Client: My target is the [ribosomal protein bS18]-alanine N-acetyltransferase from Thermodesulfobacteriota: MKWCLRQMTASDLPQVVAIERSCYPQPWSVDLFQREFDNPLAQLFVCACQDDVIGYLCLWNIAGEVEIHNVATSPQWQRKGVAALLMQALWDYIDKHQIVDRAFLEVRCSNHAAIHLYEKHLFRVTDCRKGYYSNGDGEDALLMCWQRTMD

The starting design is an 88-residue minibinder: MKRYLSAEELSELLEALNAAFKKLKEAYKKNVKNPKSESVEIYEVALEEFRKVIRKVFFKLDRQERREVMIEFLEENPDAEEILNDYD

Backbone model:
């Protein structure tokens, strides 16, 4: 099968939202994704197999500070290297944009699979925000950072 | 819970972001017009100060709140896209 990385388009949104709903207990709405499309700081990528969207990546680049919002894979394509390919889109973007010297994300401390993925890509935990994710007994958030090296 | 920011707290972050951007914009315009070691250094300092405010926004807000602050920032600063993305 031939997978391709490309810019997300508005026609991808139905499939992107379907993946989001299958992957997250509180998924982003179509309206939220539409607003990302209209955000000039946002970069939106999909991994596609022919006409099928099988994964996506959403990030912002703000004066060289990259914020990674989503890395998600369609359930039927999980554990087949799609997430690694989406991280490749991140690195291709960073290589083209030399202003980028840091990338940040936040992740639930219980999301060990995502933490492992990010650690494999040289992100390191740099902070912890106690009780960040709830209205009560909140789950902690880990702040993870990648930083460009000069060597 | 600490997930709520008041309108006043969001306004303070936006004011800090606007203030740092104003200094960055001034340094950017001098650097583009006459790039030399002094103007490049001043620009790099202003850029790092702006990045510090961006990191503060990232740390204090969730994804939705950050988006709303940044949308309002971009509406108040229509030249921000050019200035923040002009780094070839």
């Amino acid at each position: 099968m031939k997978w391709c990385l490309r810019q997300m388009t508005a026609s991808d949104l139905p499939q992107v939202v379907a993946i989001e709903r299958s992957c997250y207990p509180q998924p982003w709405s179509v309206d939220l994704f539409q607003r990302e499309f209209d955000n000039p700081l946002a970069q939106l990528f999909v991994c596609a197999c022919q006409d099928d969207v099988i994964g996506y990546l959403c990030l912002w680049n703000i004066a060289g500070e990259v914020e990674i919002h989503n890395v998600a894979t369609s359930p039927q394509w999980q554990r087949k290297g799609v997430a690694a390919l989406l991280m490749q889109a991140l690195w291709d973007y960073i290589d083209k944009h030399q202003i980028v010297d840091r990338a940040f994300l936040e992740v639930r401390c219980s999301n060990h699979a995502a933490i492992h993925l990010y650690e494999k890509h040289l992100f390191r935990v740099t902070d912890c925000r106690k009780g960040y994710y709830s209205n009560g007994d909140g789950e902690d958030a880990l702040l993870m950072c990648w930083q460009r090296t000069m060597d | 819970m600490k997930r709520y920011l008041s309108a006043e707290e969001l306004s303070e972050l936006l004011e800090a972001l606007n203030a740092a951007f104003k200094k960055l914009k001034e340094a950017y315009k001098k650097n583009v017009k006459n790039p030399k070691s002094e103007s490049v250094e001043i620009y790099e300092v202003a850029l790092e100060e702006f990045r510090k405010v961006i990191r503060k926004v990232f740390f204090k807000l969730d994804r939705q709140e950050r988006r709303e602050v940044m949308i309002e920032f971009l509406e108040e600063n229509p030249d921000a896209e050019e200035i923040l993305n002009d780094y070839d």

How does it sit?

Consultant: Mainly on its second and third helices. In helix 2, R55 pairs with target E65, and F58 lies against target strand residues E67, F104 and L105. In helix 3, R66 pairs with target E67 and E106, while R63, R67 and M70 cover the area around target W28 and W60. All structures and effects here are computed, with nothing measured in a lab.

Client: Any binding benefit from R3P with E81A?

Consultant: No predicted benefit, no harm. Proline gives up the binder loop's packing and hydrogen bond with target Y132, while alanine in helix 4 still meets target P40. Neither original side chain seems essential. The starting design remains the parent, on which the next step builds.

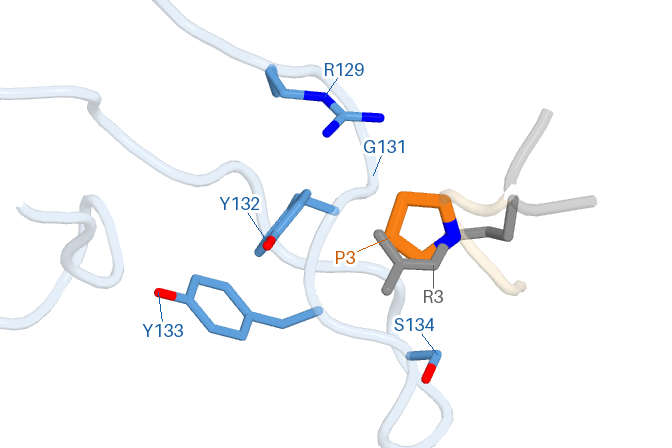
R3P near target G131, Y132 and S134, with the old side chain gray, the new one orange and target residues blue. Each close-up shows one of several predicted models, with close polar atoms joined by dashes; the text follows the consensus of the predictions, so the two can differ.

Client: I'm deciding whether to order the R63Y, R67Y variant. Does it bind better or worse than the parent?

Consultant: Better; predicted binding improves, and this becomes the parent. In helix 3, R63 touches only target W28, whereas Y63 also reaches L32, W60 and H69 and hydrogen-bonds to E36. Binder Y67 rests on target R35 and W60, giving up arginine's salt bridge to E36. A ring with a hydroxyl plausibly suits the aromatic, polar-edged patch that Y63 faces, though the two mutations arrive together.

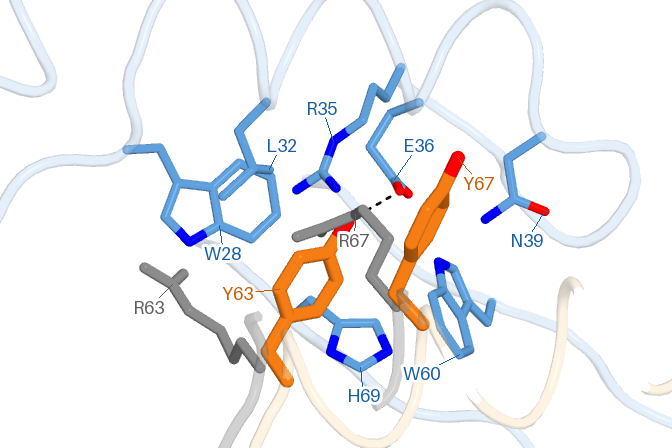
R63Y and R67Y among target W28, L32, R35, E36, W60 and H69.

Client: Is binding preserved, improved or reduced following R51K and Y87T?

Consultant: Greatly reduced, in the prediction. In helix 2, R51 hydrogen-bonds to the backbone of target A63 and I99; lysine loses both bonds and pairs with target D101. Near the binder's end, threonine loses tyrosine's packing against target I99. Arginine's branched head may bridge backbone groups in a way lysine cannot, but either mutation could contribute.

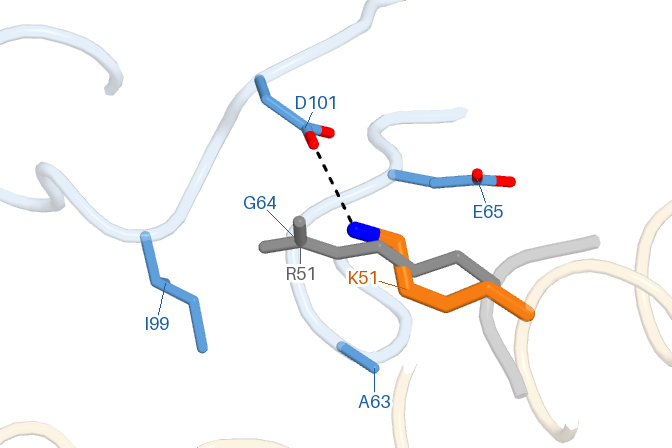
R51K beside target A63, E65, I99 and D101.

Client: Any benefit from F59Y with Y63R?

Consultant: None. The pair is a predicted liability. Binder residue 59, in helix 2, leaves target F104 and L143 for hydrogen bonds with D127 and R129. Binder R63 finds a salt bridge to target E20 but loses L32, E36 and W60, and the whole binder shifts. The new polar contacts apparently don't repay the lost packing.

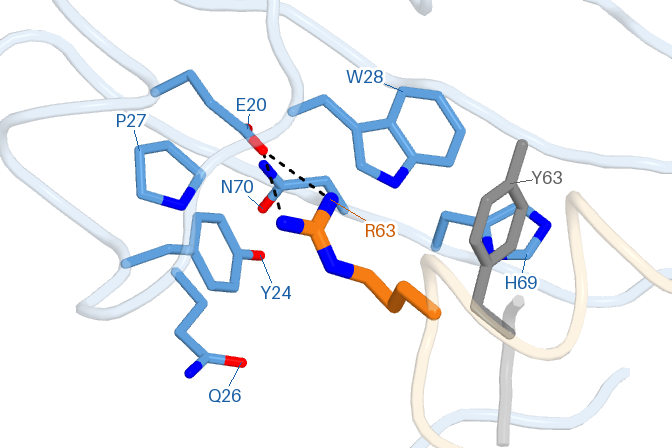
Y63R near target E20, Y24, W28 and H69.

Client: Would a K2R, Y67R variant bind better or worse than the parent?

Consultant: Neither, it's predicted to be about the same. R2, in the binder's opening loop, meets target G131. Binder R67 keeps target W60 and regains the E36 salt bridge, though close to the positive R35. Since arginine serves here too, Y63 probably accounts for most of the earlier gain.

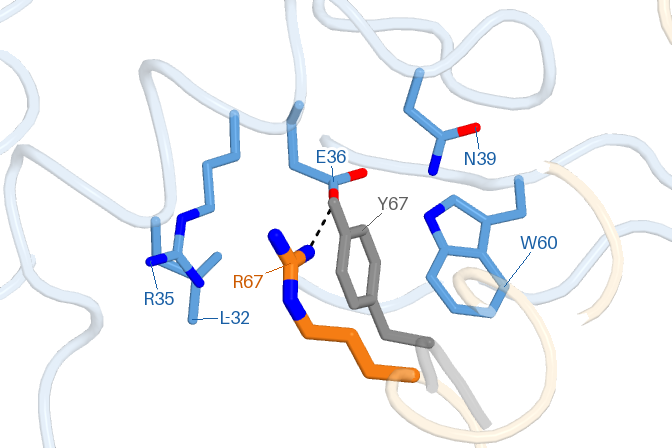
Y67R beside target L32, R35, E36 and W60.

Client: Is binding preserved following R66M and Y67H?

Consultant: It's predicted to be reduced. Methionine still lies against target W60, but cannot keep arginine's salt bridges to target E67 and E106. Histidine retains tyrosine's partners and adds a hydrogen bond to target E36. That makes the missing positive charge my main suspect, although this step doesn't isolate it.

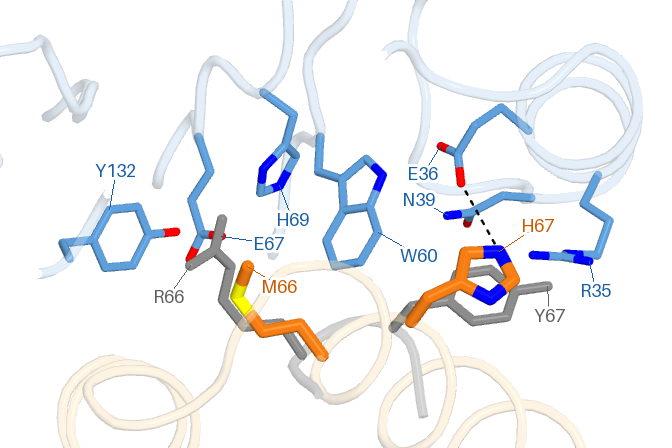
R66M and Y67H with target R35, E36, W60, E67 and H69.

Client: Does binding gain anything from F50Q and E81D?

Consultant: No, it's expected to suffer. F50 in helix 2 covers target A63, while glutamine finds no lasting partner. The shorter aspartate at binder position 81 only grazes target P40. Alanine is tolerated at 81, so losing the hydrophobic ring may matter more.

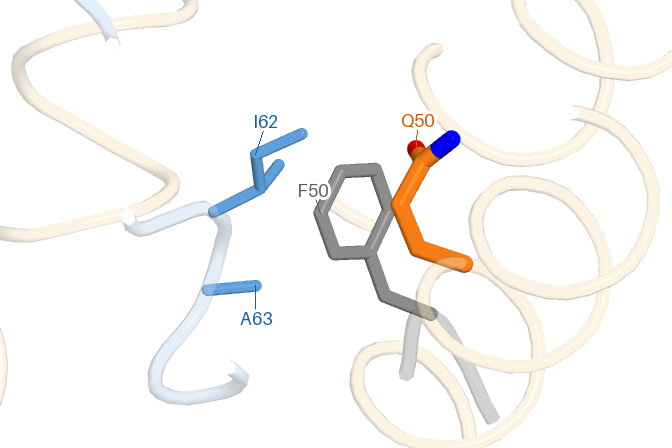
F50Q beside target I62 and A63.

Client: If I order L74I with D88P, should I expect better or worse binding?

Consultant: Neither; the prediction is about level with the parent. Isoleucine in helix 3 sits on target P40 and L41 as leucine does, so either hydrophobic shape seems to suit that loop. At the binder's tip, proline loses only a glancing contact with target H97.

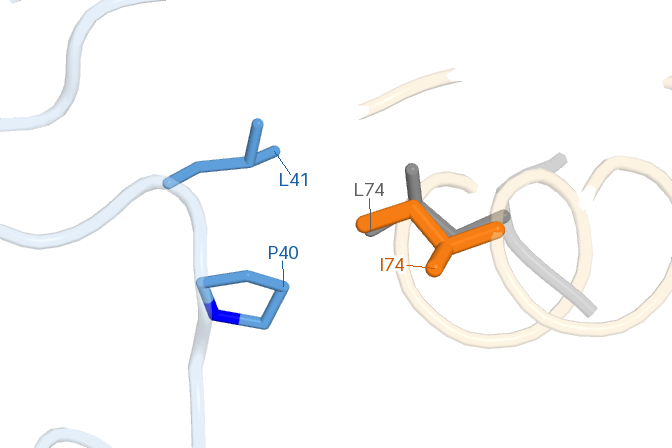
L74I against target P40 and L41.

Client: Is binding preserved, improved or reduced following L84V and Y87L?

Consultant: Preserved, as modelled. Valine in helix 4 keeps target A63, and binder L87 touches both target A63 and I99. Position 87 therefore seems not to need an aromatic ring. The parent still carries just R63Y and R67Y.

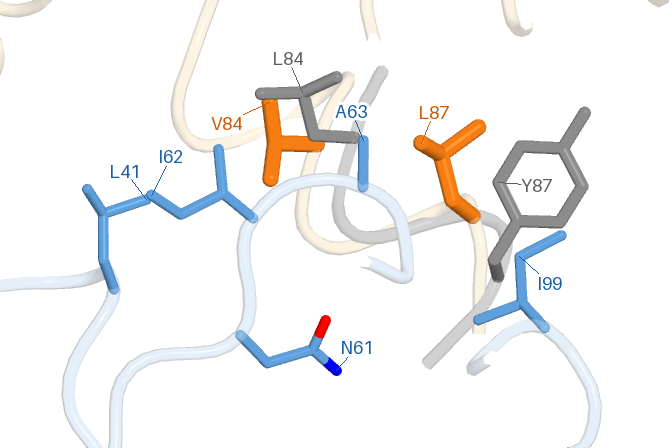
Y87L and L84V near target A63 and I99.

Client: Any binding benefit from M1N with Y63N?

Consultant: None; predicted binding falls. Binder N63 hydrogen-bonds to target H69 but loses the ring's contacts with W28, L32 and W60 and its bond to E36. Binder M1 has only faint contacts to lose, so the uncovered aromatic patch is the likelier cause.

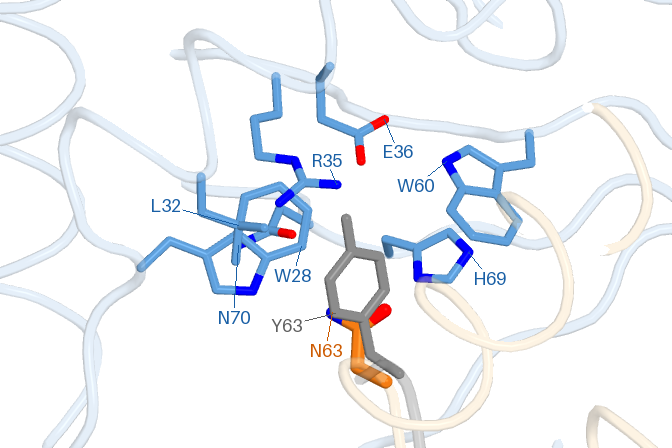
Y63N among target W28, L32, E36, W60 and H69.

Client: Is the F58I, L61M variant better or worse than the parent?

Consultant: Worse; computed binding drops. Binder F58 spans target E67, F104, L105 and E106, and isoleucine keeps only F104 of those. Binder loop residue 61 bonds to target R129 through its backbone with either side chain. I infer that a broad, flat ring covers these strands better than a compact branched group.

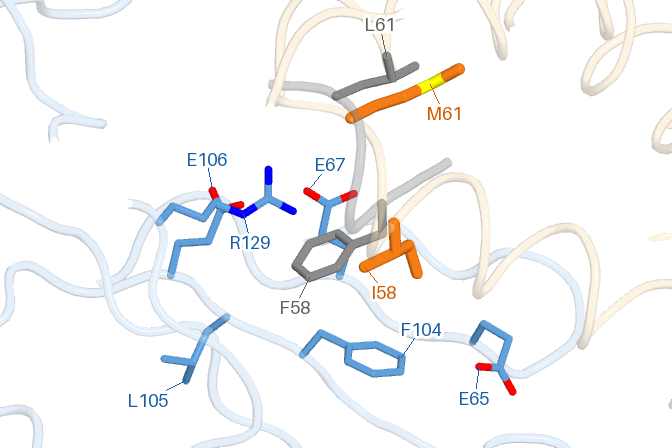
F58I and L61M with target E67, F104, L105, E106 and R129.

Client: What happens to binding following F59P and R66K?

Consultant: It's reduced in the prediction. Proline loses phenylalanine's hold on target F104 and L143, and the neighbouring binder F58 slips off target F104, L105 and E106. Lysine keeps both of arginine's salt bridges, though not its hydrogen bond to target H69. Proline, which can also distort a helix, looks the more likely culprit.

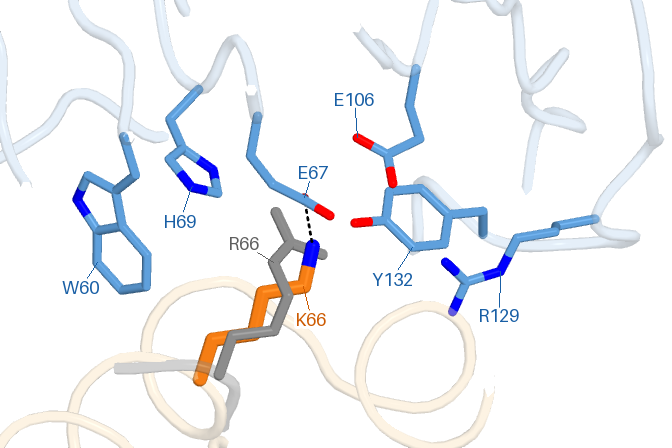
R66K near target W60, E67, H69 and E106.

Client: Any benefit from L47I with Y63E?

Consultant: None. They're a large predicted liability. Binder residue 47, in helix 2, only brushes target A63 either way. Binder E63 touches and hydrogen-bonds to target W28 but loses tyrosine's other partners. A negative charge is probably unwelcome in a partly hydrophobic patch beside target E36.

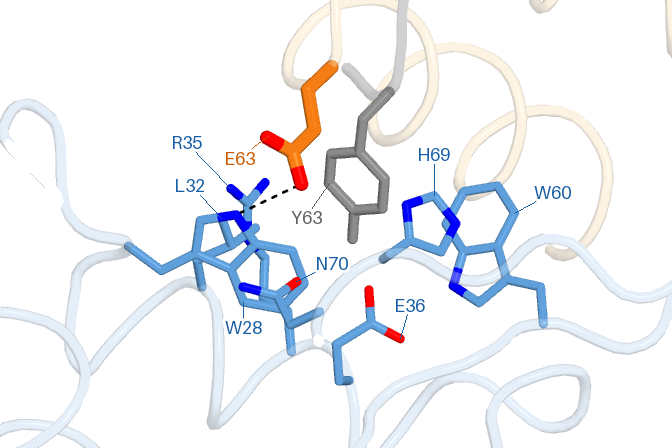
Y63E among target W28, L32, E36 and W60.

Client: I'm considering ordering Y67T with E81N. Better or worse?

Consultant: Worse; modelled binding drops. Threonine keeps target W60 and swaps R35 for L32, while asparagine still meets target P40. Those contacts don't clearly explain the drop. Binder F59 also leaves target F104, so the effect may be indirect.

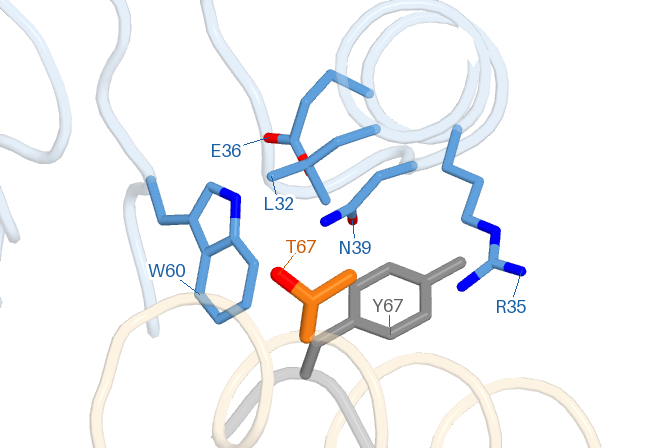
Y67T beside target L32, R35 and W60.

Client: Is binding preserved, improved or reduced following R55K and D88E?

Consultant: Reduced, by prediction. Lysine keeps the salt bridge to target E65 and the contact with F104, but loses arginine's packing against E65 and R102. Binder residue 88 stays marginal, just grazing target H97. Charge alone seems insufficient at 55, where arginine's flat head may provide useful surface.

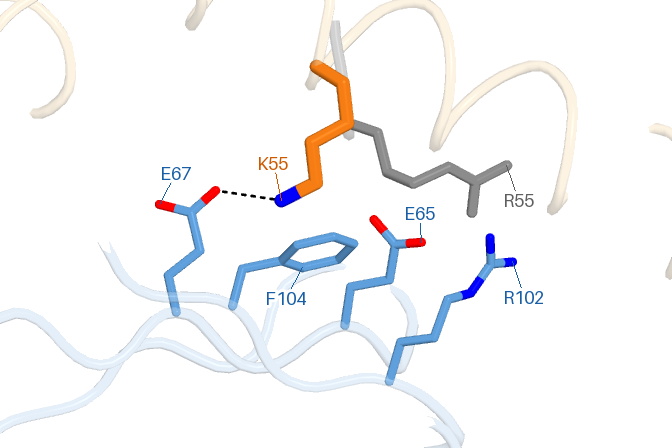
R55K with target E65, R102 and F104.

Client: Any binding benefit from A7E with R66K?

Consultant: Yes, a predicted benefit, and this becomes the parent. Binder residue 7, in helix 1, has no stable target contact before or after. K66 keeps target W60 and the E67 salt bridge while releasing E106 and H69. Meanwhile binder F58 trades target L105 and E106 for I62 and E65. Lysine may let helix 2 settle differently, but the contacts don't establish why this helps or which mutation is responsible. It does strengthen the case against F59P in the earlier pairing.

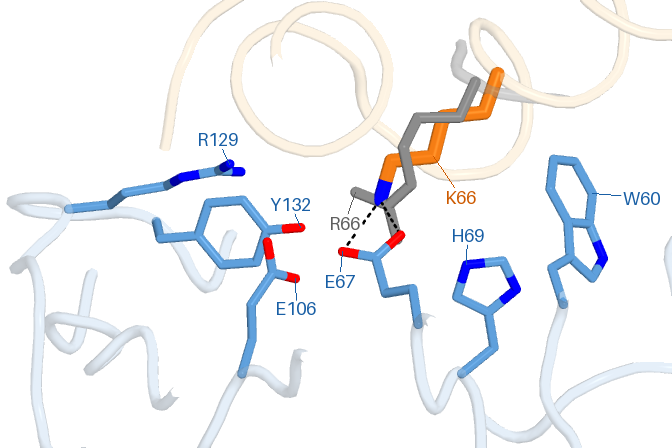
R66K beside target W60, E67, E106 and R129.

Client: Which design is best overall?

Consultant: The one carrying A7E, R63Y, R66K and R67Y. Its modelled interface is confident, and it's predicted to bind far better than the start: MKRYLSEEELSELLEALNAAFKKLKEAYKKNVKNPKSESVEIYEVALEEFRKVIRKVFFKLDYQEKYEVMIEFLEENPDAEEILNDYD

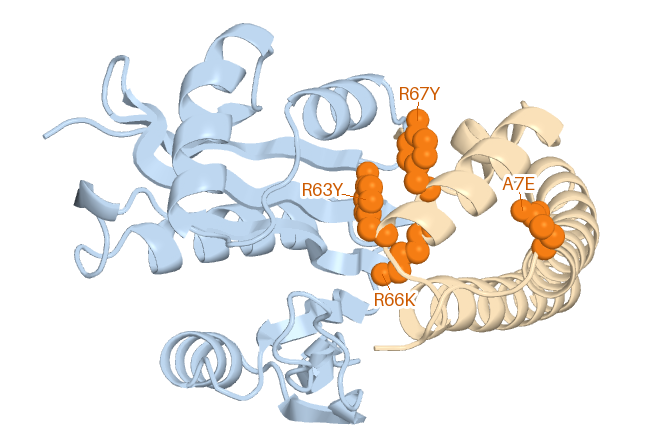
The whole final complex, with the target pale blue, the binder pale orange and side chains that differ from the start as orange spheres.

Client: What does this target want from a binder?

Consultant: The predictions favor aromatic packing supported by well-placed positive charges, though paired mutations make each assignment an inference. On helix 3, they favor tyrosine at 63, covering target W28, L32 and W60 and bonding to E36, and lysine or arginine at 66, facing target E67. Binder position 67 accepts tyrosine or arginine, and 74 accepts leucine or isoleucine. On helix 2, they favor phenylalanine at 50 against target A63 and at 58 and 59 around target F104. They also favor arginine at 51 for the target's backbone and at 55 for target E65.

The binder's ends look more forgiving, though a hydrophobic residue at 87 may be worth keeping. The predictions argue against arginine, asparagine and especially glutamate at 63, losing the charge at 66, threonine at 67, replacing those phenylalanines, and assuming lysine can stand in for arginine at 51 or 55.